The target is a bacterial Mut7-C RNAse domain-containing protein.

Target sequence: MKKPKFVIDQMCGRLAKWLRLMGYDAAYFRKIEDVELVNIARRENRVILTRDTGLIKRSPIANGSVKVLLVDSEKLDKQLKQLVKYFNLKCNNDLKRCVECNSELEKISKSEAKDKVPLYVYETQKILSRCTSCGRHYWRGTHWENIRSKFEEICYK

Starting binder sequence: MSEYEDFDYEELYRRIRRELRDYDLESSSGSSSEAEELLREVLRQDKPFFGMQIGNEVILFYLDEDDDLKPFRFRKRQ

Backbone model:
């Protein structure tokens, strides 16, 4: 099964960040017209995630040429569970996608990270990453396992 | 020393504040003292799950009680 890509309307911004944290390509636009949202979804082969039932009436969605999933709940954990079940999403991704800009992260050496992260991070972290698109540097906290436990709850319960 | 054992959150807090003494912790709740107390508590529980930096901004992410990713934003004074 092909790994899905998403585009998410302004009402579901928290969902976009969590999907990126799970390693999925999730485009999100704070302000976008419905026509352009549909155009992006068609052009980039993305599934639209929305709570806006009015969007479903658009011709490309109504005739099936653009895929949409109506997100049933306002609760984030229920939204994630819906997507995991519907798309059979994997919940074992590491911090590999920029939460803010949606680009992929690359691991970098400690020498490349020098003076680019706080000193306590530089001194304590073995794995440092950088978004090559926006330049954000990332590191895992000391209890990253709590994020993995959250994903396991979503995926298997 | 294992980064998962013998964690001294008071030392980590002091190092963060010393290193970021030229940064302001942004408060969306309206009070900088409330934001500082929340940061201290989150660090005491060792709950920042990941962080990021770009330019003069450092962000530490944690999960709140509703499982939302919430930021602590530090911005360098200029």
């Amino acid at each position: 099964m092909k790994k899905p890509k998403f585009v998410i309307d302004q009402m579901c911004g928290r969902l976009a960040k969590w999907l990126r944290l799970m390693g999925y390509d999730a485009a999100y636009f704070r302000k976008i017209e419905d026509v352009e949202l549909v155009n992006i979804a068609r052009r980039e082969n993305r599934v639209i995630l929305t709570r806006d039932t009015g969007l479903i009436k658009r011709s490309p969605i109504a005739n099936g040429s653009v895929k949409v999933l109506l997100v049933d709940s306002e609760k984030l954990d229920k939204q994630l569970k819906q997507l995991v079940k519907y798309f059979n999403l994997k919940c074992n991704n590491d911090l590999k996608r920029c939460v803010e800009c949606n680009s992929e992260l690359e691991k970098i050496s400690k020498s490349e990270a020098k003076d680019k992260v706080p000193l306590y991070v530089y001194e304590t972290q073995k794995i440092l990453s950088r978004c090559t698109s926006c330049g954000r540097h990332y590191w895992r906290g000391t209890h990253w396992e709590n994020i993995r436990s959250k994903f396991e709850e979503i995926c298997y319960k | 020393m294992s980064e998962y054992e013998d964690f001294d959150y008071e030392e980590l807090y002091r190092r963060i504040r010393r290193e970021l003494r030229d940064y302001d912790l942004e408060s969306s709740s309206g009070s900088s003292s409330e934001a500082e107390e929340l940061l201290r508590e989150v660090l005491r529980q060792d709950k920042p799950f990941f962080g990021m930096q770009i330019g003069n901004e450092v962000i530490l992410f944690y999960l709140d009680e509703d499982d939302d990713l919430k930021p602590f934003r530090f911005r360098k004074r200029q």

All structures and outcomes here are computed predictions, not laboratory measurements.

What does G51T, in the binder's second strand, do to the starting design?

Prediction: The mutant is disfavored by the calculation. Threonine adds a branched side chain where there was none, but neither version can be placed reliably on the target, so no contact explains the result. The starting design remains the running best.

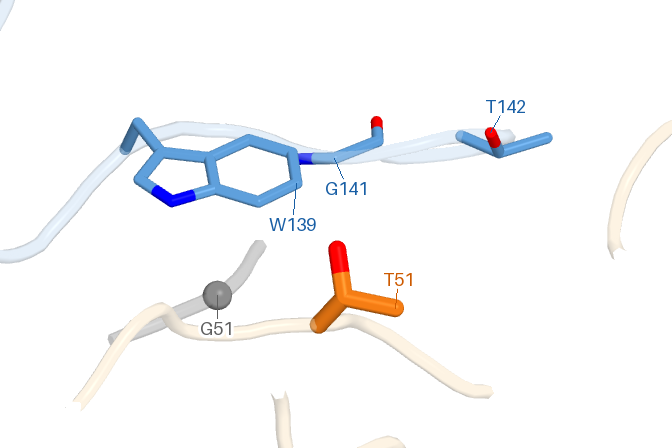
Binder mutation G51T is shown with the old residue in gray, the new one in orange, and target W139, G141 and T142 in blue. The close-ups each come from a single predicted structure, whose polar contacts are dashed; some don't hold up in repeat predictions, and the text doesn't count them.

How does the binder fare with F50Y in its second strand and L63F in its third?

Prediction: It is predicted to bind worse. One mutation adds a hydroxyl to a ring and the other enlarges a hydrophobic side chain. There is still no dependable binding arrangement to interpret, and both are dropped.

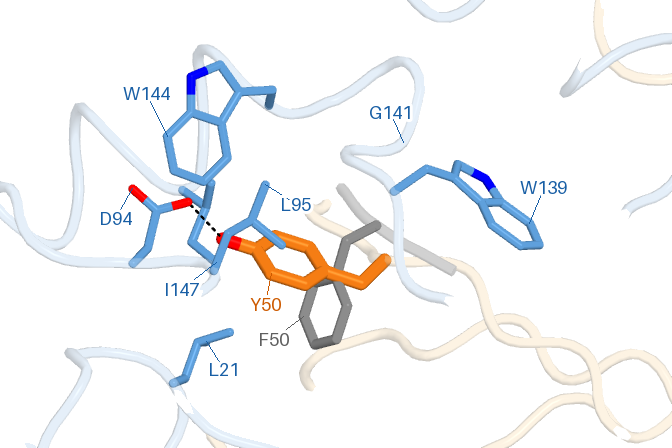
Binder mutation F50Y appears among target residues including L21, L95, W139 and W144.

What follows from L69M, in the binder's fourth strand?

Prediction: The calculation favors it. The binder now takes a defined position, with M69 lying against K17 and W18 on a target helix. Methionine is longer and more flexible than leucine, which may help it fit along the tryptophan ring and the lysine's hydrocarbon stem. This mutant becomes the running best.

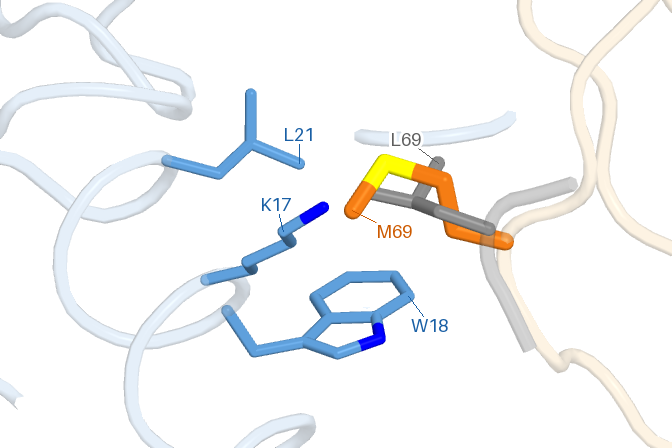
Binder mutation L69M is drawn beside target K17, W18 and L21.

What happens when F49Y, in the binder's second strand, is paired with L63G?

Prediction: The pair is predicted to bind worse. In the running best, binder F49 touches target L21, W144 and I147 and makes a backbone hydrogen bond with target G141, while binder L63 rests on target W18. The mutant has no reliable placement. A hydroxyl in a hydrophobic patch or the loss of the leucine side chain could be responsible, and neither mutation is kept.

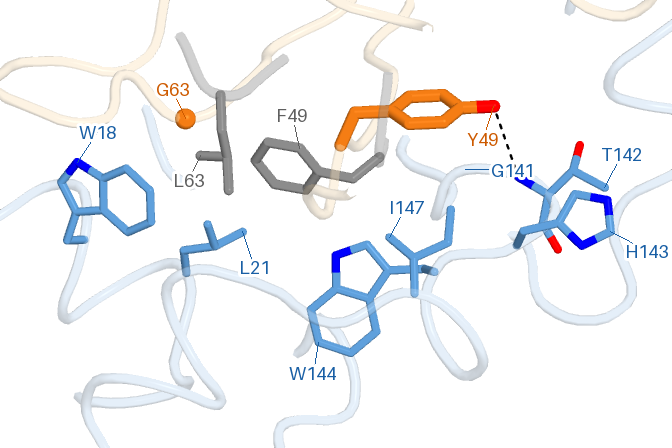
Binder mutations F49Y and L63G are shown with target residues including W18, L21, G141, W144 and I147.

What is the effect of D46G in a binder loop together with D67G in the fourth strand?

Prediction: This mutant is favored by the calculation. Binder position 46 gives up its contact and hydrogen bond with target H143 but keeps a backbone hydrogen bond to target N146. Position 67 trades a salt bridge with target K150 for a backbone hydrogen bond to target W18. Nearby, binder P48 gains target N146 and I147, while binder F49 loses target L21 and W144. Added flexibility may let the binder settle differently, though neither mutation can be credited alone. Both join the running best.

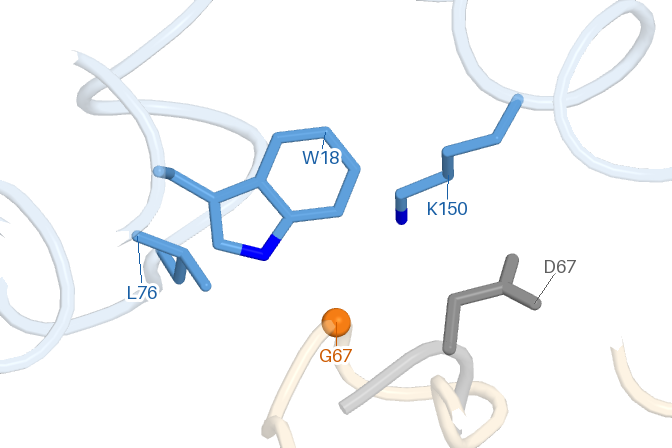
Binder mutation D67G is seen with target W18, L76 and K150.

How do G46A and P48Q, in that same binder loop, affect the design?

Prediction: It is predicted to bind far worse. Beforehand, binder G46 hydrogen-bonds through its backbone to target N146, and binder P48 sits against target H143, N146 and I147. Afterward, the complex is too uncertain to read. Polar glutamine may suit this spot poorly, but an effect of the alanine cannot be excluded. The running best is unchanged.

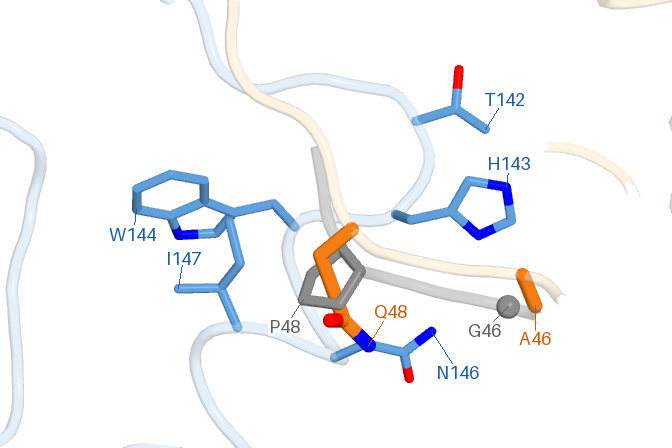
Binder mutations P48Q and G46A are drawn near target T142, H143, W144, N146 and I147.

What comes of combining Y4L, near the binder's N-terminus, with F49V and M52F in its second strand?

Prediction: The combination is predicted to bind better. Binder L4 reaches target T142 and H143, where the tyrosine had no lasting contact. Binder V49 keeps the backbone hydrogen bond with target G141, loses the one with T142, and now leans on target H143 and I147. Binder F52 covers target E100, R136 and Y138 as methionine did, with a flat ring that may suit the arginine and tyrosine better.

Elsewhere, binder P48 exchanges its packing against target N146 and I147 for a backbone hydrogen bond with target H143. Binder Y9 also meets that histidine, and binder L60 meets target W139. The mutations' contributions cannot be separated, and all three carry forward.

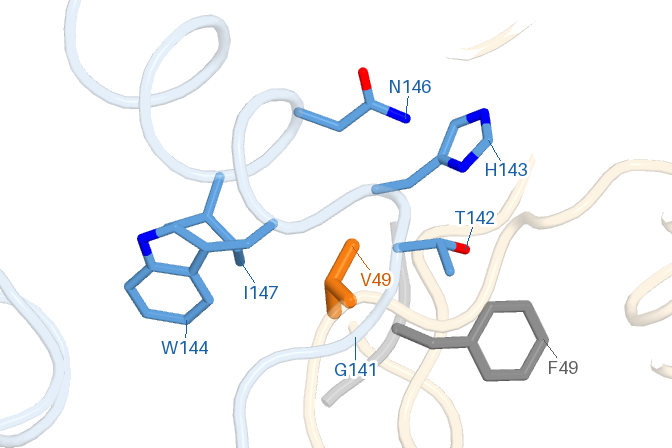
Binder mutation F49V is shown with target residues including G141, T142, H143 and I147.

What do I16W, in the binder's first helix, and M69H do together?

Prediction: The calculation disfavors them. Binder position 16 shifts from target Y120 to target P118 and V121. Binder H69 keeps the methionine's contact with target W18, adds a hydrogen bond to it and reaches target L21, while binder Y9 gains a hydrogen bond to target H143. These additions may not repay leaving the target tyrosine or putting a polar ring on a hydrophobic surface. Both mutations are discarded.

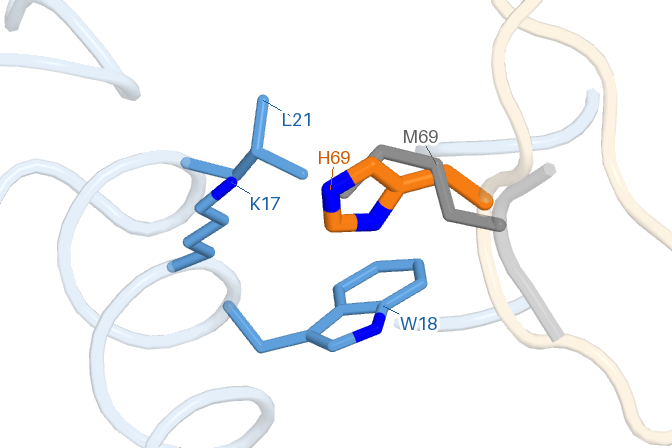
Binder mutation M69H appears next to target K17, W18 and L21.

How does the design respond to E19H, in the binder's first helix, along with L63R?

Prediction: The mutant is strongly disfavored by the calculation. In the running best, binder E19 lies against target L119 and Y120 and hydrogen-bonds to their backbone, and binder L63 nestles among target W18, N146 and I147. With the mutations, no trustworthy arrangement emerges. Histidine may fail to replace the glutamate's bonds, and arginine brings charge to a largely hydrophobic site. The running best stands.

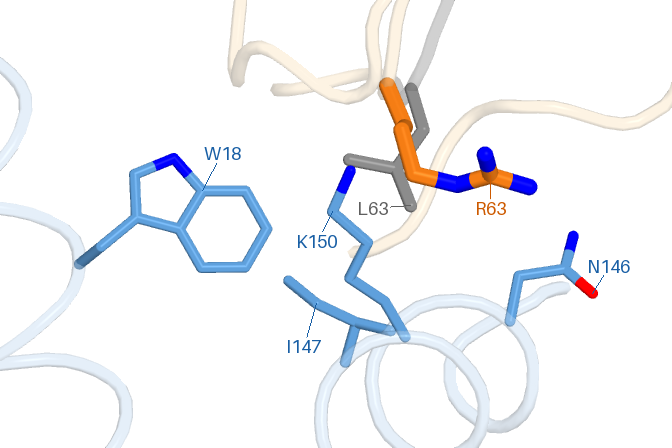
Binder mutation L63R is drawn with target W18, N146, I147 and K150.

What if the binder takes I54Y in its second strand and D68Y in its fourth?

Prediction: Worse binding is predicted. Binder Y54 meets target R136 just as isoleucine does. Binder Y68 lies against target R14 and L76, whereas the aspartate only grazes R14. Binder Y9 gains a hydrogen bond to target H143, but binder G67 loses the backbone hydrogen bond it now makes to target K150. That loss, or removing a negative charge near an arginine, might outweigh the added packing. Neither tyrosine is retained.

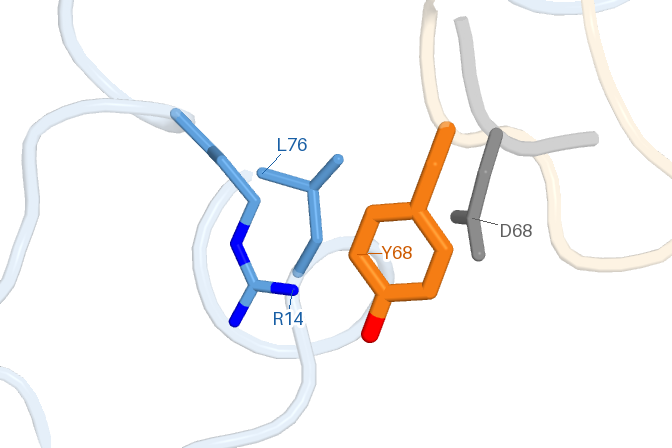
Binder mutation D68Y is seen beside target R14 and L76.

What results from Y9R in the binder's first helix plus P48L in the loop before its second strand?

Prediction: This mutant is predicted to bind better. Binder R9 only brushes target H143, which the tyrosine contacted more fully, and binder V49 loses touch with that histidine. Binder L48 preserves the proline's backbone hydrogen bond with it. The contacts do not account for the gain, and both mutations enter the running best.

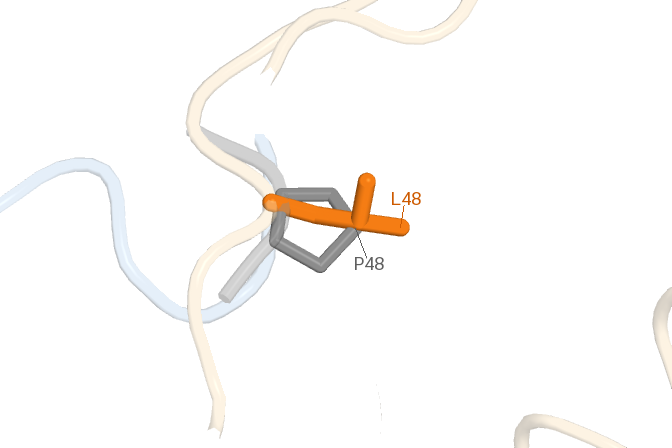
Binder mutation P48L is shown with no target residue close enough to draw.

What does the calculation make of E3S and G46D, both in binder loops?

Prediction: It rates the mutant about level with the running best. Binder position 3 has no persistent target contact in either form. Binder D46 keeps the glycine's backbone hydrogen bond to target H143 and adds a hydrogen bond to target T142. Binder M69 gains target L21, while binder L63 loses target N146 and I147, so gains and losses may cancel. The mutations are not adopted.

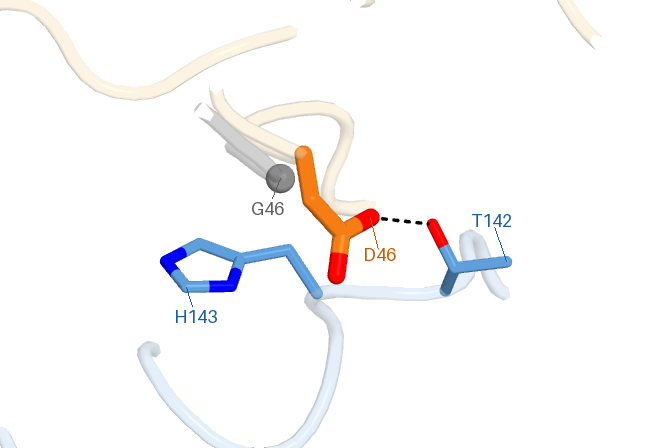
Binder mutation G46D appears with target T142 and H143.

What happens when R9Y and F52M restore two of the binder's starting residues?

Prediction: The reversal is disfavored by the calculation. Binder Y9 presses against target H143 and hydrogen-bonds to it, and binder M52 touches target E100, R136 and Y138, as phenylalanine does. The contacts offer no clear cause, although the result agrees with the earlier gains that included Y9R and M52F. The running best keeps R9 and F52.

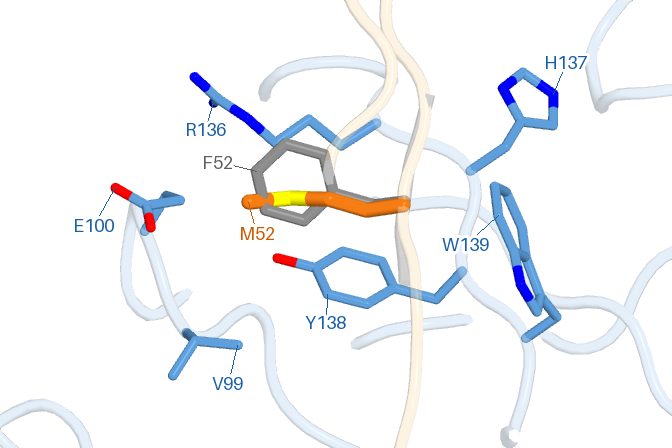
Binder mutation F52M is drawn among target residues including E100, R136 and Y138.

How does the binder loop mutation K47R fare?

Prediction: Predicted binding is about the same. Lysine and arginine are both long and positively charged, and each only skims target H143, so the swap probably changes little that the target encounters. The running best retains K47.

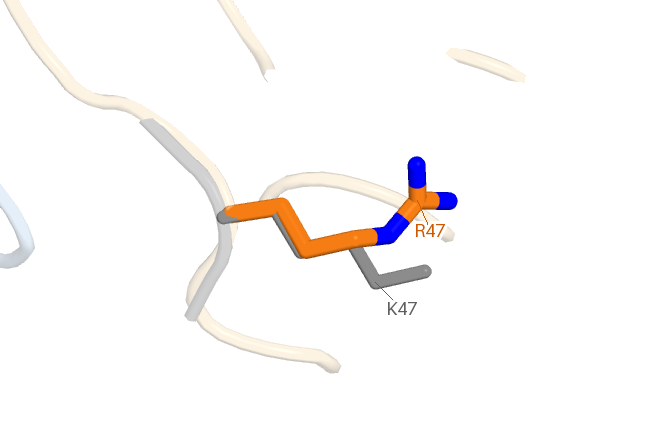
Binder mutation K47R is pictured without target residues, as none is near enough.

What is the effect of E19L alone, in the binder's first helix?

Prediction: The mutant is predicted to bind worse. Leucine still lies against target L119 and Y120, but its side chain cannot hydrogen-bond to their backbone. Binder Q53 gains contact with target P118, and binder G46 loses its backbone hydrogen bond to target H143. Since this is the only mutation, it suggests that the glutamate's polar bonds supply something packing cannot. E19 stays in the running best.

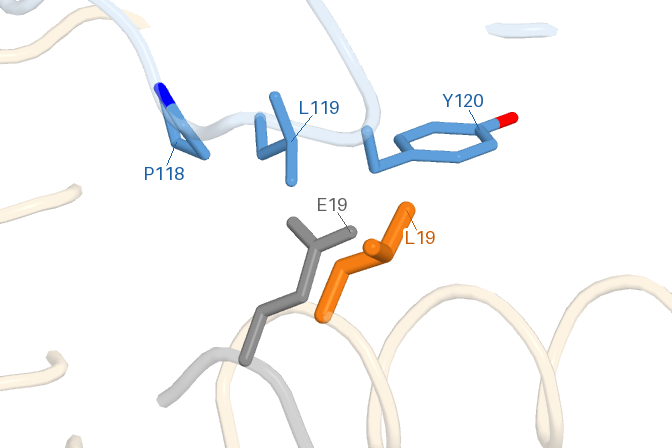
Binder mutation E19L is shown beside target P118, L119 and Y120.

What does the binder loop mutation G46D do by itself?

Prediction: The calculation shows no real preference. Aspartate hydrogen-bonds to target T142 and H143 and rests against the histidine, in place of the glycine's backbone bond to H143. Polar groups must give up bonds to water to make such contacts, which may leave little net gain. The running best keeps glycine.

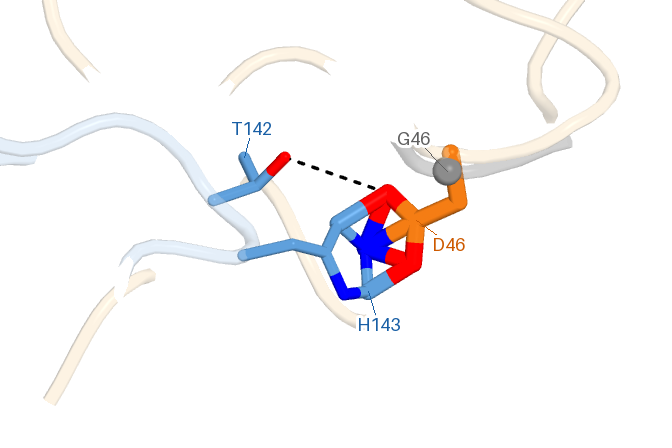
Binder mutation G46D is drawn alongside target T142 and H143.

What follows from F52V and L63T, in the binder's second and third strands?

Prediction: The pair is disfavored by the calculation. Binder V52 still meets target R136 and Y138 but no longer E100, and binder T63 keeps target W18 but loses N146 and I147. Binder F50 also parts from target L95, binder L60 from target W139, and binder G46 loses its hydrogen bond to target H143. New contacts form between binder R9 and target H143 and between binder L12 and target T142. The smaller side chains probably fill the interface less well, though either could be responsible. Neither is kept.

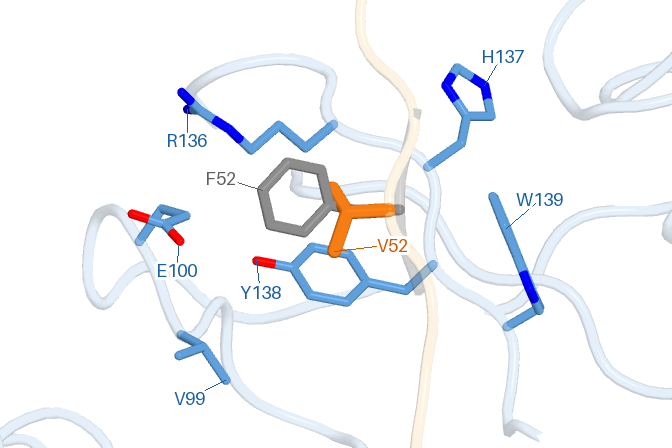
Binder mutation F52V appears with target residues including E100, R136 and Y138.

The overall best design carries Y4L, Y9R, D46G, P48L, F49V, M52F, D67G and L69M. It is predicted to bind far better than the starting design, and its interface is modelled with confidence.

Final binder sequence: MSELEDFDREELYRRIRRELRDYDLESSSGSSSEAEELLREVLRQGKLVFGFQIGNEVILFYLDEDGDMKPFRFRKRQ

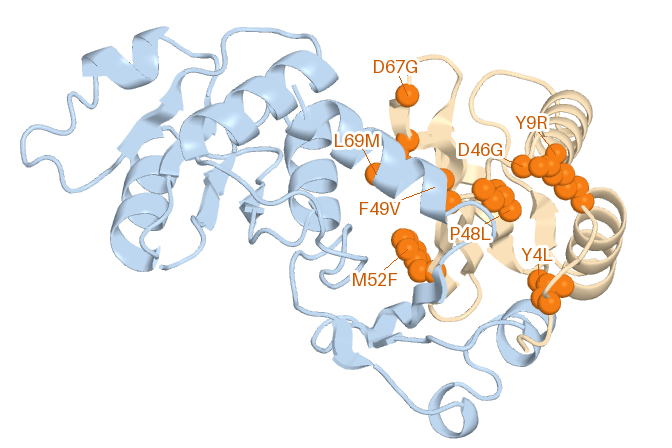
The whole final complex is shown with the target in pale blue, the binder in pale orange, and side chains that differ from the start as orange spheres.

Against this target, the predictions favor a binder strand that pairs with the target's backbone: binder L48, V49, G51 and Q53 hydrogen-bond to target H143, G141, W139 and H137, respectively. Hydrophobic side chains flank this pairing. Binder V49 meets target I147, binder F50 sits among target L21, L95, V99, Y138 and W144, and binder V58 and L60 cover target W139. The favored design has glycine at binder position 51 and an aromatic ring at 52, facing target E100, R136 and Y138.

Around target W18, the predictions favor nonpolar side chains, with methionine at binder position 69 and leucine at 63. Nearby, binder D68 forms a salt bridge with target R14, and the backbone of binder G67 bonds to target K150. In the binder's first helix, L12, R15 and I16 gather around target Y120, R15 pairs with target E123, and glutamate is preferred to leucine at position 19, where it bonds to the target backbone.

The predictions argue directly against binder E19L, and against G51T in the starting design. Every mutant that replaces binder L63 is disfavored too, as is the G46A and P48Q pair, although these mutations are never tested alone. Extra hydrogen bonds from binder position 46, or arginine at 47, bring no predicted benefit. Overall, the predictions favor preserving the backbone pairing, the hydrophobic cover on the target's aromatic residues and the bonds of binder E19 over simply adding contacts.